# Side-chain changes in a minibinder for a flavin reductase like protein

The target is a flavin reductase like domain-containing protein.

Target sequence: MRLPINEEITYAYPGMVAVVTSRYNGKQNIMASGWHTYIGSSPGIYGISLRKETYSYELIEQSGAFGVHFMPARCSEMIQAVGTFSGRDVDKFDKFNISYDDGLKADIPVLTDAYFSYECRTMNITTYGDHEWIAGEIVQRYKDNDFFLENGLPDFAKLEIPLYLGRSTYRTLNQSTEEKIHLLHLNK

Starting binder sequence: GRSSADIIYDILVRRRERGRYRFKLSENPSDPFADLRDFQRRSAELAAEVAASGVSPTEEDYEGMSDDDLDLLLYYLNPHIGILA

A model of the two together, with the target as the first chain:
Amino acid sequence: MRLPINEEITYAYPGMVAVVTSRYNGKQNIMASGWHTYIGSSPGIYGISLRKETYSYELIEQSGAFGVHFMPARCSEMIQAVGTFSGRDVDKFDKFNISYDDGLKADIPVLTDAYFSYECRTMNITTYGDHEWIAGEIVQRYKDNDFFLENGLPDFAKLEIPLYLGRSTYRTLNQSTEEKIHLLHLNK
Amino acid sequence: GRSSADIIYDILVRRRERGRYRFKLSENPSDPFADLRDFQRRSAELAAEVAASGVSPTEEDYEGMSDDDLDLLLYYLNPHIGILA
Repeated sequence: MRLPINEEITYAYPGMVAVVTSRYNGKQNIMASGWHTYIGSSPGIYGISLRKETYSYELIEQSGAFGVHFMPARCSEMIQAVGTFSGRDVDKFDKFNISYDDGLKADIPVLTDAYFSYECRTMNITTYGDHEWIAGEIVQRYKDNDFFLENGLPDFAKLEIPLYLGRSTYRTLNQSTEEKIHLLHLNK
Repeated sequence: GRSSADIIYDILVRRRERGRYRFKLSENPSDPFADLRDFQRRSAELAAEVAASGVSPTEEDYEGMSDDDLDLLLYYLNPHIGILA
């Protein structure tokens, strides 16, 4: 039986981790965000939640652009590393041997190992308590077709998706995970 | 109220003028995640030491800790990812 609680806890998990990239004036950063979502679809709009004190916020606020990347589970140690250490005094791309290309539409790093990525141009930044909500129009998408079926669903024979549980803990969504299909019968 | 992680974060921001880490990161390209694993081990060890005392630290106790120790405790106590990155 569920009970009301008085603890001020945030339980937003399990969830995917977005790896966020940024660049301004020859400086670049990479971080991990657990607080993100689609906001709109026409046009495509993606949102991320960041604290003002982060180096990524500083770069994004000045550049008006950011990248959002979803990494396969084999990258979970990199996700954890870029989400743990500050990039203010070190280029994390060099430190952690992270492969990237320059963005096609925005001046940001685009991770070559992502199964799906967005380039975003910032539309709005709004303060919500101790975090800034950054909404960005998606101006470029990237997809690794080897990780997807022709119907657009992930191919879990090849793709394993890391799900963050909180407290530096992950579970992997993969081929052994139960799948349920809720389809209407065409010949009722 | 504020969680221990929030208290530690606020202390670090004040001391560092916005979230600057102080650990020495290895320049060994053959194992780029060795520093993360070392940090994780040290974080768990410090958290166990604090728990063994049987008393939750006060804000004044945290104010007396080094930046490195606060970073280790923040890593253990904070359930979220990316808070200082």

All structures and effects on binding here are computational predictions, not measurements.

1. The starting binder is the first reference, the design a candidate must beat. Its loop residue G1 only grazes the target's E8. How would you characterise the outcome of G1R? Predicted binding is essentially unchanged, so the reference stays. The arginine finds no lasting partner, probably because the chain end is mobile. Elsewhere, the binder's R22 takes over from R20 in a salt bridge with target D89.

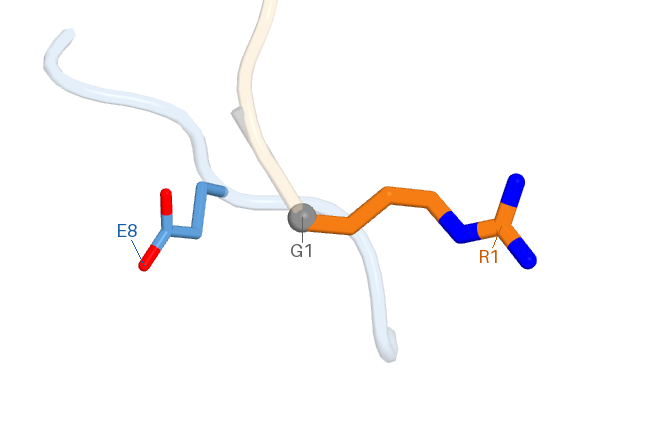
G1R beside target E8, with the old side chain in gray, the new one in orange and target residues in blue. Dashes in these pictures mark polar contacts in a single prediction; a bond that most other predictions lack is treated as absent in the text.

2. G1K puts lysine at the same binder position, where glycine brushes target E8. Does it compromise binding? No, binding is predicted to stay intact, and the reference stands. Like arginine, lysine makes no persistent contact. A nearby acid seems insufficient to hold a positive side chain at this terminus.

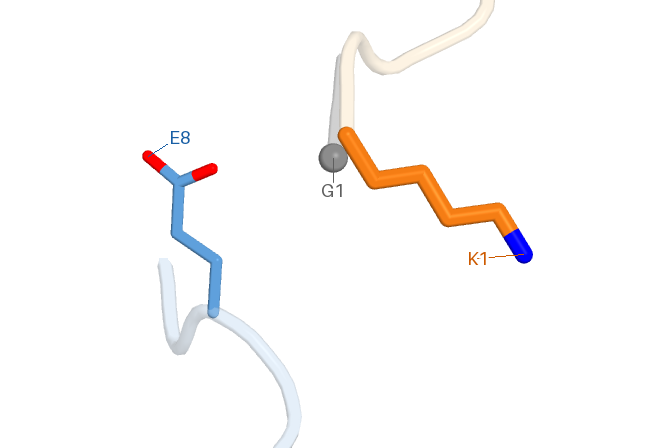
G1K, shown with target E8.

3. The binder's loop residue L25 rests against target F85 and K95. Does L25F help or harm binding? It helps, by prediction, and this candidate becomes the reference. Phenylalanine keeps both partners and also reaches target V90. The larger ring probably covers more of the nonpolar patch formed by F85, V90 and the carbon chain of K95.

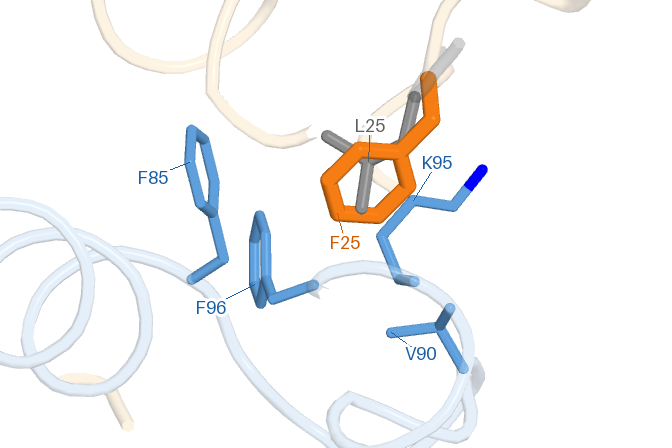
L25F with target F85, V90, K95 and F96.

4. In the binder's final loop, L84 hardly meets target S86. What is the verdict on L84N: tighter, looser or the same? Predicted binding is about the same, and the change is dropped. Asparagine lies against target M31. Binder Y76 and H80 gain hydrogen bonds to target R167 and T10, while binder I81 loses target A32, I79 and Q80. These gains and losses may cancel.

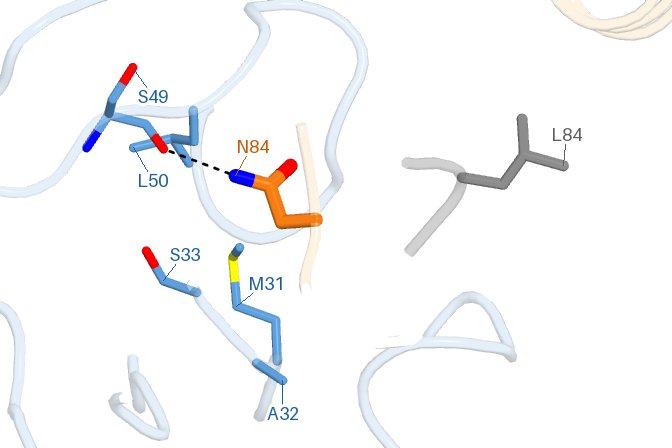
L84N with target M31, A32, S33, S49 and L50, the old binder superimposed on the new pose.

5. The binder's loop residue P79 hydrogen-bonds through its backbone to target Y164 and to the backbone of target R167. Is P79L expected to increase affinity? No, a decrease is expected, so proline stays. Leucine touches target Y11 and R167, but those hydrogen bonds disappear, as does one from binder Y9 to target E53. Proline's ring probably holds the backbone in a bonding geometry, and new contacts elsewhere with target K95 do not make up for its loss.

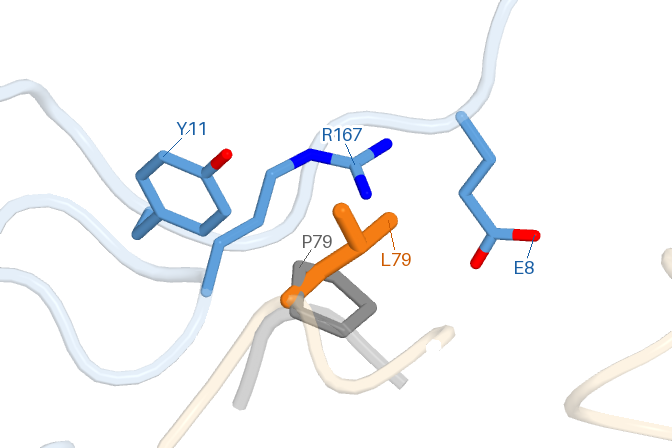
P79L with target E8, Y11 and R167.

6. In the current reference, the binder's loop residue R20 has no stable hold on the target. Where does the R20A candidate stand? Level with the reference in predicted binding, so it is not adopted. Alanine makes no lasting contact either, though binder S26 gains a backbone hydrogen bond to target K95. The salt bridge from R20 to target D89 in the starting binder therefore looks dispensable.

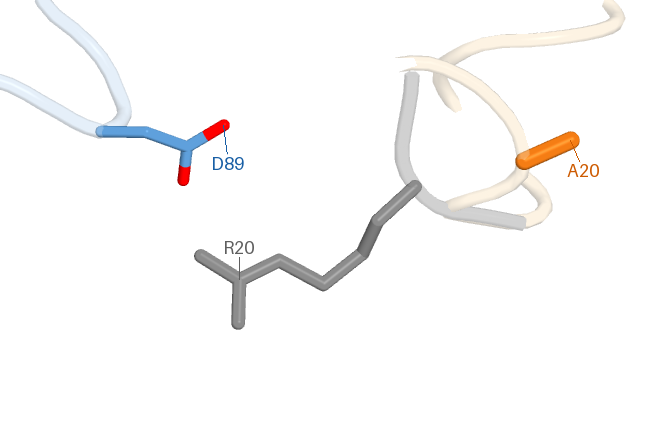
R20A, shown with target D89.

7. The binder's loop residue F33 nestles among target E77, M78, A81 and F96. How would you describe the effect of F33I? Predicted binding is severely impaired, and phenylalanine is kept. Isoleucine retains only E77. Binder F25 picks up target F96, and binder Y76 and P79 add contacts with target R167, without rescuing the candidate. A shorter, branched side chain apparently cannot fill the space that the flat ring occupies.

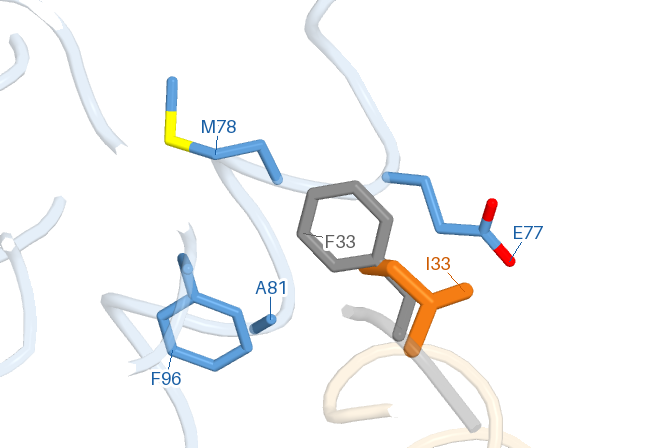
F33I with target E77, M78, A81 and F96.

8. L36, in the binder's second helix, lies across target E77, Q80, A81, T84 and F85. Does L36I compromise binding? Yes, the prediction is weaker binding, so leucine remains. Isoleucine keeps A81, T84 and F85 but loses E77 and Q80. The two side chains are the same size, which points to shape: branching next to the backbone probably fits less well against this target helix.

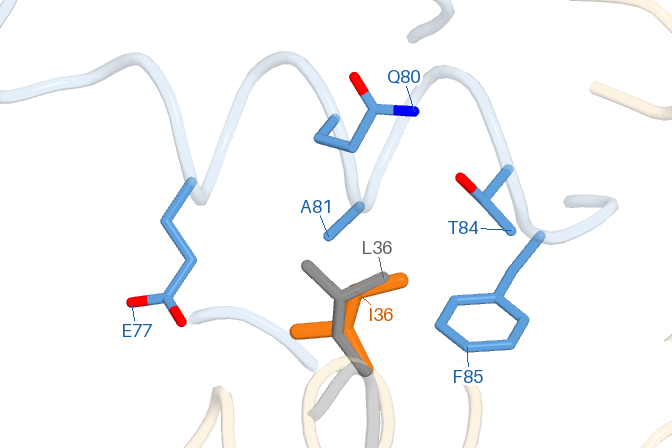
L36I with target E77, Q80, A81, T84 and F85.

9. L77, in the binder's fourth helix, makes only glancing contact with target R167. Is L77V a help or a harm? Neither, really, in the prediction, and the reference holds. Valine skims R167 just as lightly. The position seems too peripheral for a small loss of bulk to matter.

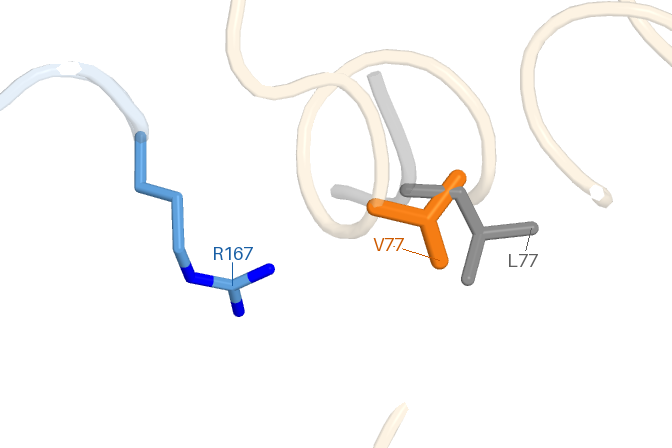
L77V, shown with target R167.

10. The binder's loop residue F23 leans on target F85. Is binding tighter, looser or the same with F23R? It is computed to be about the same, and the change is not carried forward. Arginine still lies against F85, and binder D35 gains contact with target K95. Arginine's long chain and flat tip can plausibly cover an aromatic ring much as phenylalanine does.

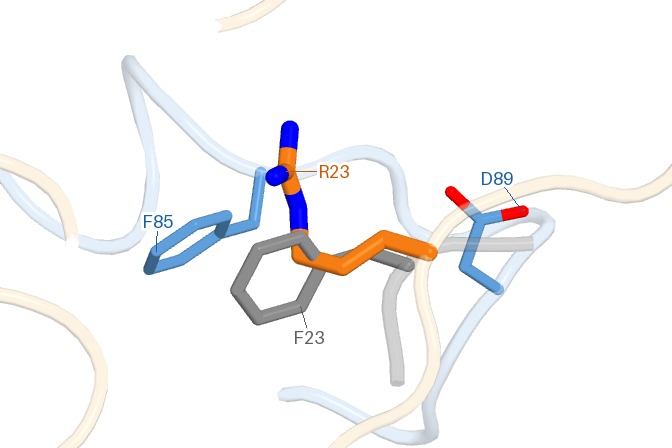
F23R with target F85 and D89.

11. The binder's loop residue P32 sits against target F96. Should P32I be expected to raise affinity? No, a large decrease is expected, and proline is retained. The candidate cannot be placed reliably on the target, so there are no trustworthy contacts to explain the result. One possibility is that proline both meets F96 and shapes the loop that presents binder F33.

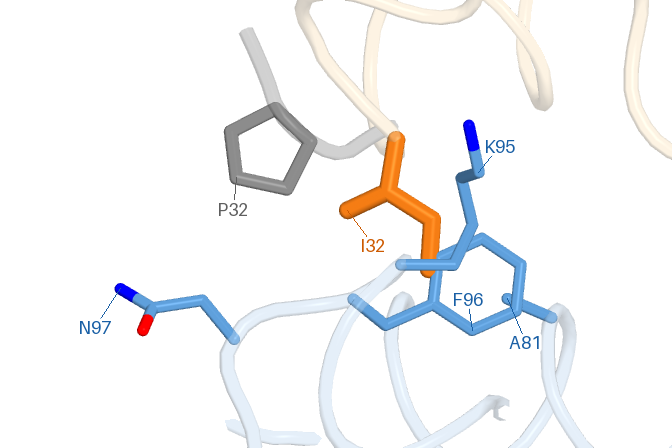
P32I with target A81, K95, F96 and N97, the variant superimposed on the earlier design's pose.

12. The binder's last residue, A85, touches target G83 and makes a backbone hydrogen bond to target N29. Where does A85I stand relative to the reference? Its predicted binding is level, so alanine stays. Isoleucine's backbone bonds to target S86 and R88 instead, while binder I81 gains target V17 and binder L84 gains target T84 and F85. The tail appears to exchange one arrangement for an equivalent one.

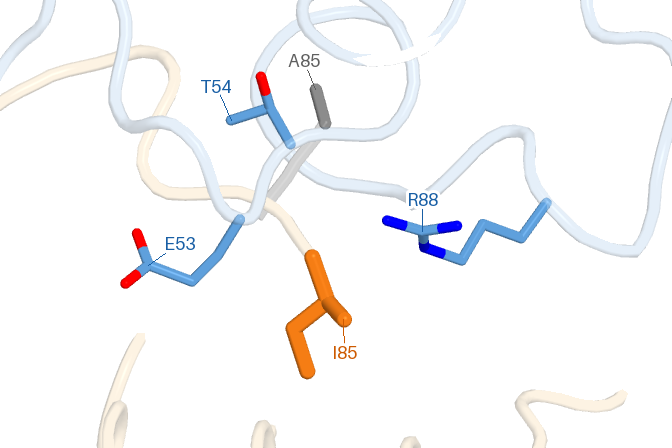
A85I with target E53, T54 and R88, the old binder superimposed on the new pose.

13. P79D replaces the binder proline whose backbone bonds to target Y164 and R167. How would you characterise its outcome? Binding is predicted to be impaired, and the change is rejected. Aspartate touches R167 without forming a salt bridge, the backbone bonds vanish, and neighbouring binder H80 loses its hydrogen bond and packing with target Y13. Nonpolar and acidic replacements both give up the same backbone bonds, suggesting that proline's restraint of the loop is what matters.

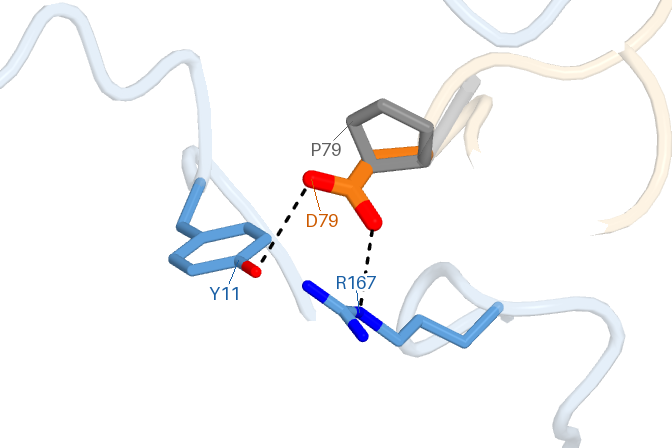
P79D with target Y11 and R167.

14. A85D puts an acid at the binder's end, where alanine contacts target N29 and G83. Does it compromise binding? No, predicted binding is intact but no better, so the reference is unchanged. The aspartate residue forms a salt bridge with target K92, hydrogen-bonds to target N29, Y55, S56 and S86, and touches target M31 and T54. These contacts do not explain the neutral result, though the cost of stripping water from a charge and fixing a loose tail may offset them.

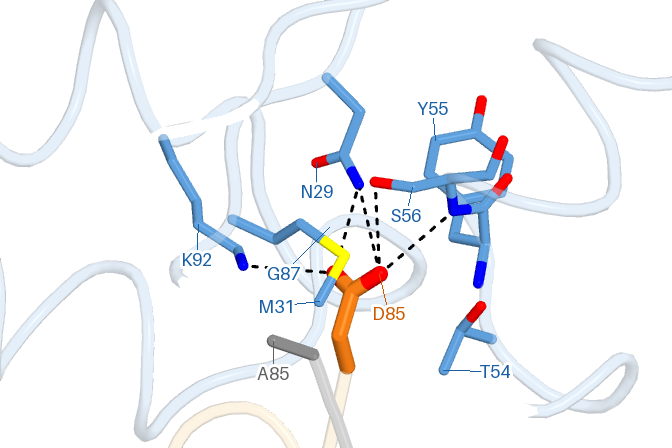
A85D with target N29, M31, T54, Y55, S56, G87 and K92.

15. Y9, in the binder's first helix, lies against target R51 and E53 and hydrogen-bonds to E53. Does Y9K help or harm? Neither, according to the prediction, and tyrosine stays. Lysine engages no target residue consistently, while binder I81 gains target V17 and loses target G83. Giving up the tyrosine contacts costs little, so this polar patch probably contributes only modestly.

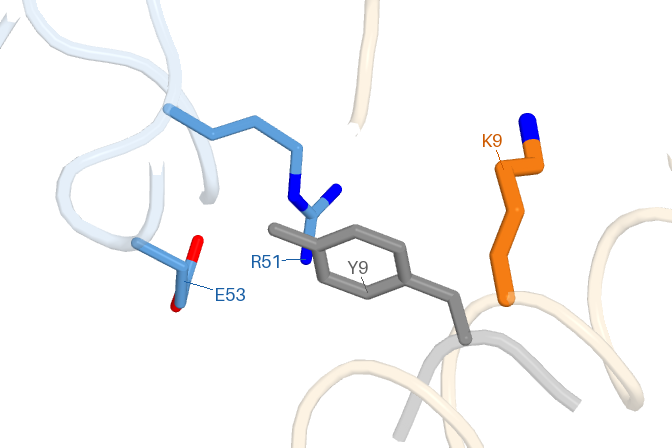
Y9K with target R51 and E53.

16. F33V puts valine where the binder's ring meets target E77, M78, A81 and F96. What is the verdict: tighter, looser or the same? Predicted binding is much looser, and phenylalanine is kept. No dependable bound arrangement emerges, so the new contacts are unknown. Taken with F33I, the result suggests that this site needs more reach and surface than a small branched side chain offers.

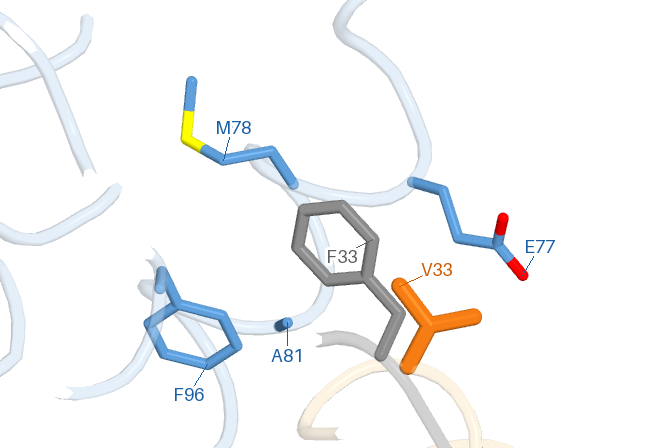
F33V with target E77, M78, A81 and F96.

17. The binder's loop residue G82 shares a backbone hydrogen bond with target G83. Is G82P expected to increase affinity? Yes, an increase is expected, and this candidate becomes the reference. Proline gives up that bond and rests against target M31. Binder I81 trades target I79 and Q80 for contact with V17 and a backbone bond to G34. Binder Y76 gains a backbone bond to target R167, while binder Y9 loses its bond to target E53. Proline probably stiffens the loop in a shape that suits the target's strands.

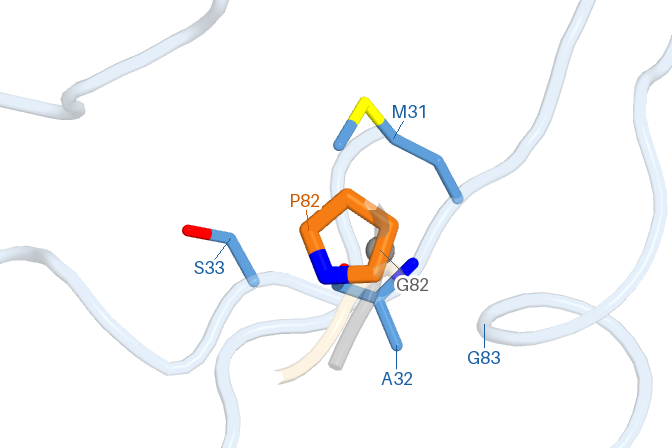
G82P with target M31, A32, S33 and G83.

The best design overall carries L25F and G82P. It is predicted to bind far better than the starting binder, and its interface is modelled with confidence.

Final binder sequence: GRSSADIIYDILVRRRERGRYRFKFSENPSDPFADLRDFQRRSAELAAEVAASGVSPTEEDYEGMSDDDLDLLLYYLNPHIPILA

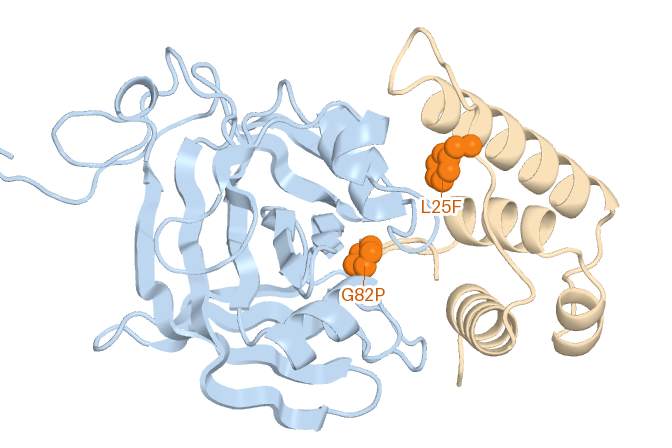
The final complex, with the target in pale blue, the binder in pale orange and the side chains that differ from the start as orange spheres.

For this target, the predictions favor close nonpolar packing on the helix around E77 to T84 and on nearby F85, V90 and F96. On the binder, that means proline at 32, a large ring such as phenylalanine at 33, leucine at 36 and phenylalanine at 25. Binder salt bridges from D35 to target K95 and from R37 to target E77 flank this patch, though neither residue is changed in any candidate.

The predictions also favor a restrained loop near the binder's end, with proline at 79 for backbone bonds to target Y164 and R167, and proline at 82 against target M31. Between them, binder H80 meets target T10, Y13 and W35, and binder I81 meets target V17, A32, G83 and Y164. Both look important, but neither is tested directly.

Binder positions 1, 9, 20, 23, 77, 84 and 85 tolerate the replacements tried, and new charges there bring no predicted gain. The changes to avoid, on these predictions, are replacing P32 or P79, shrinking F33, and putting a side chain that branches next to the backbone at 33 or 36.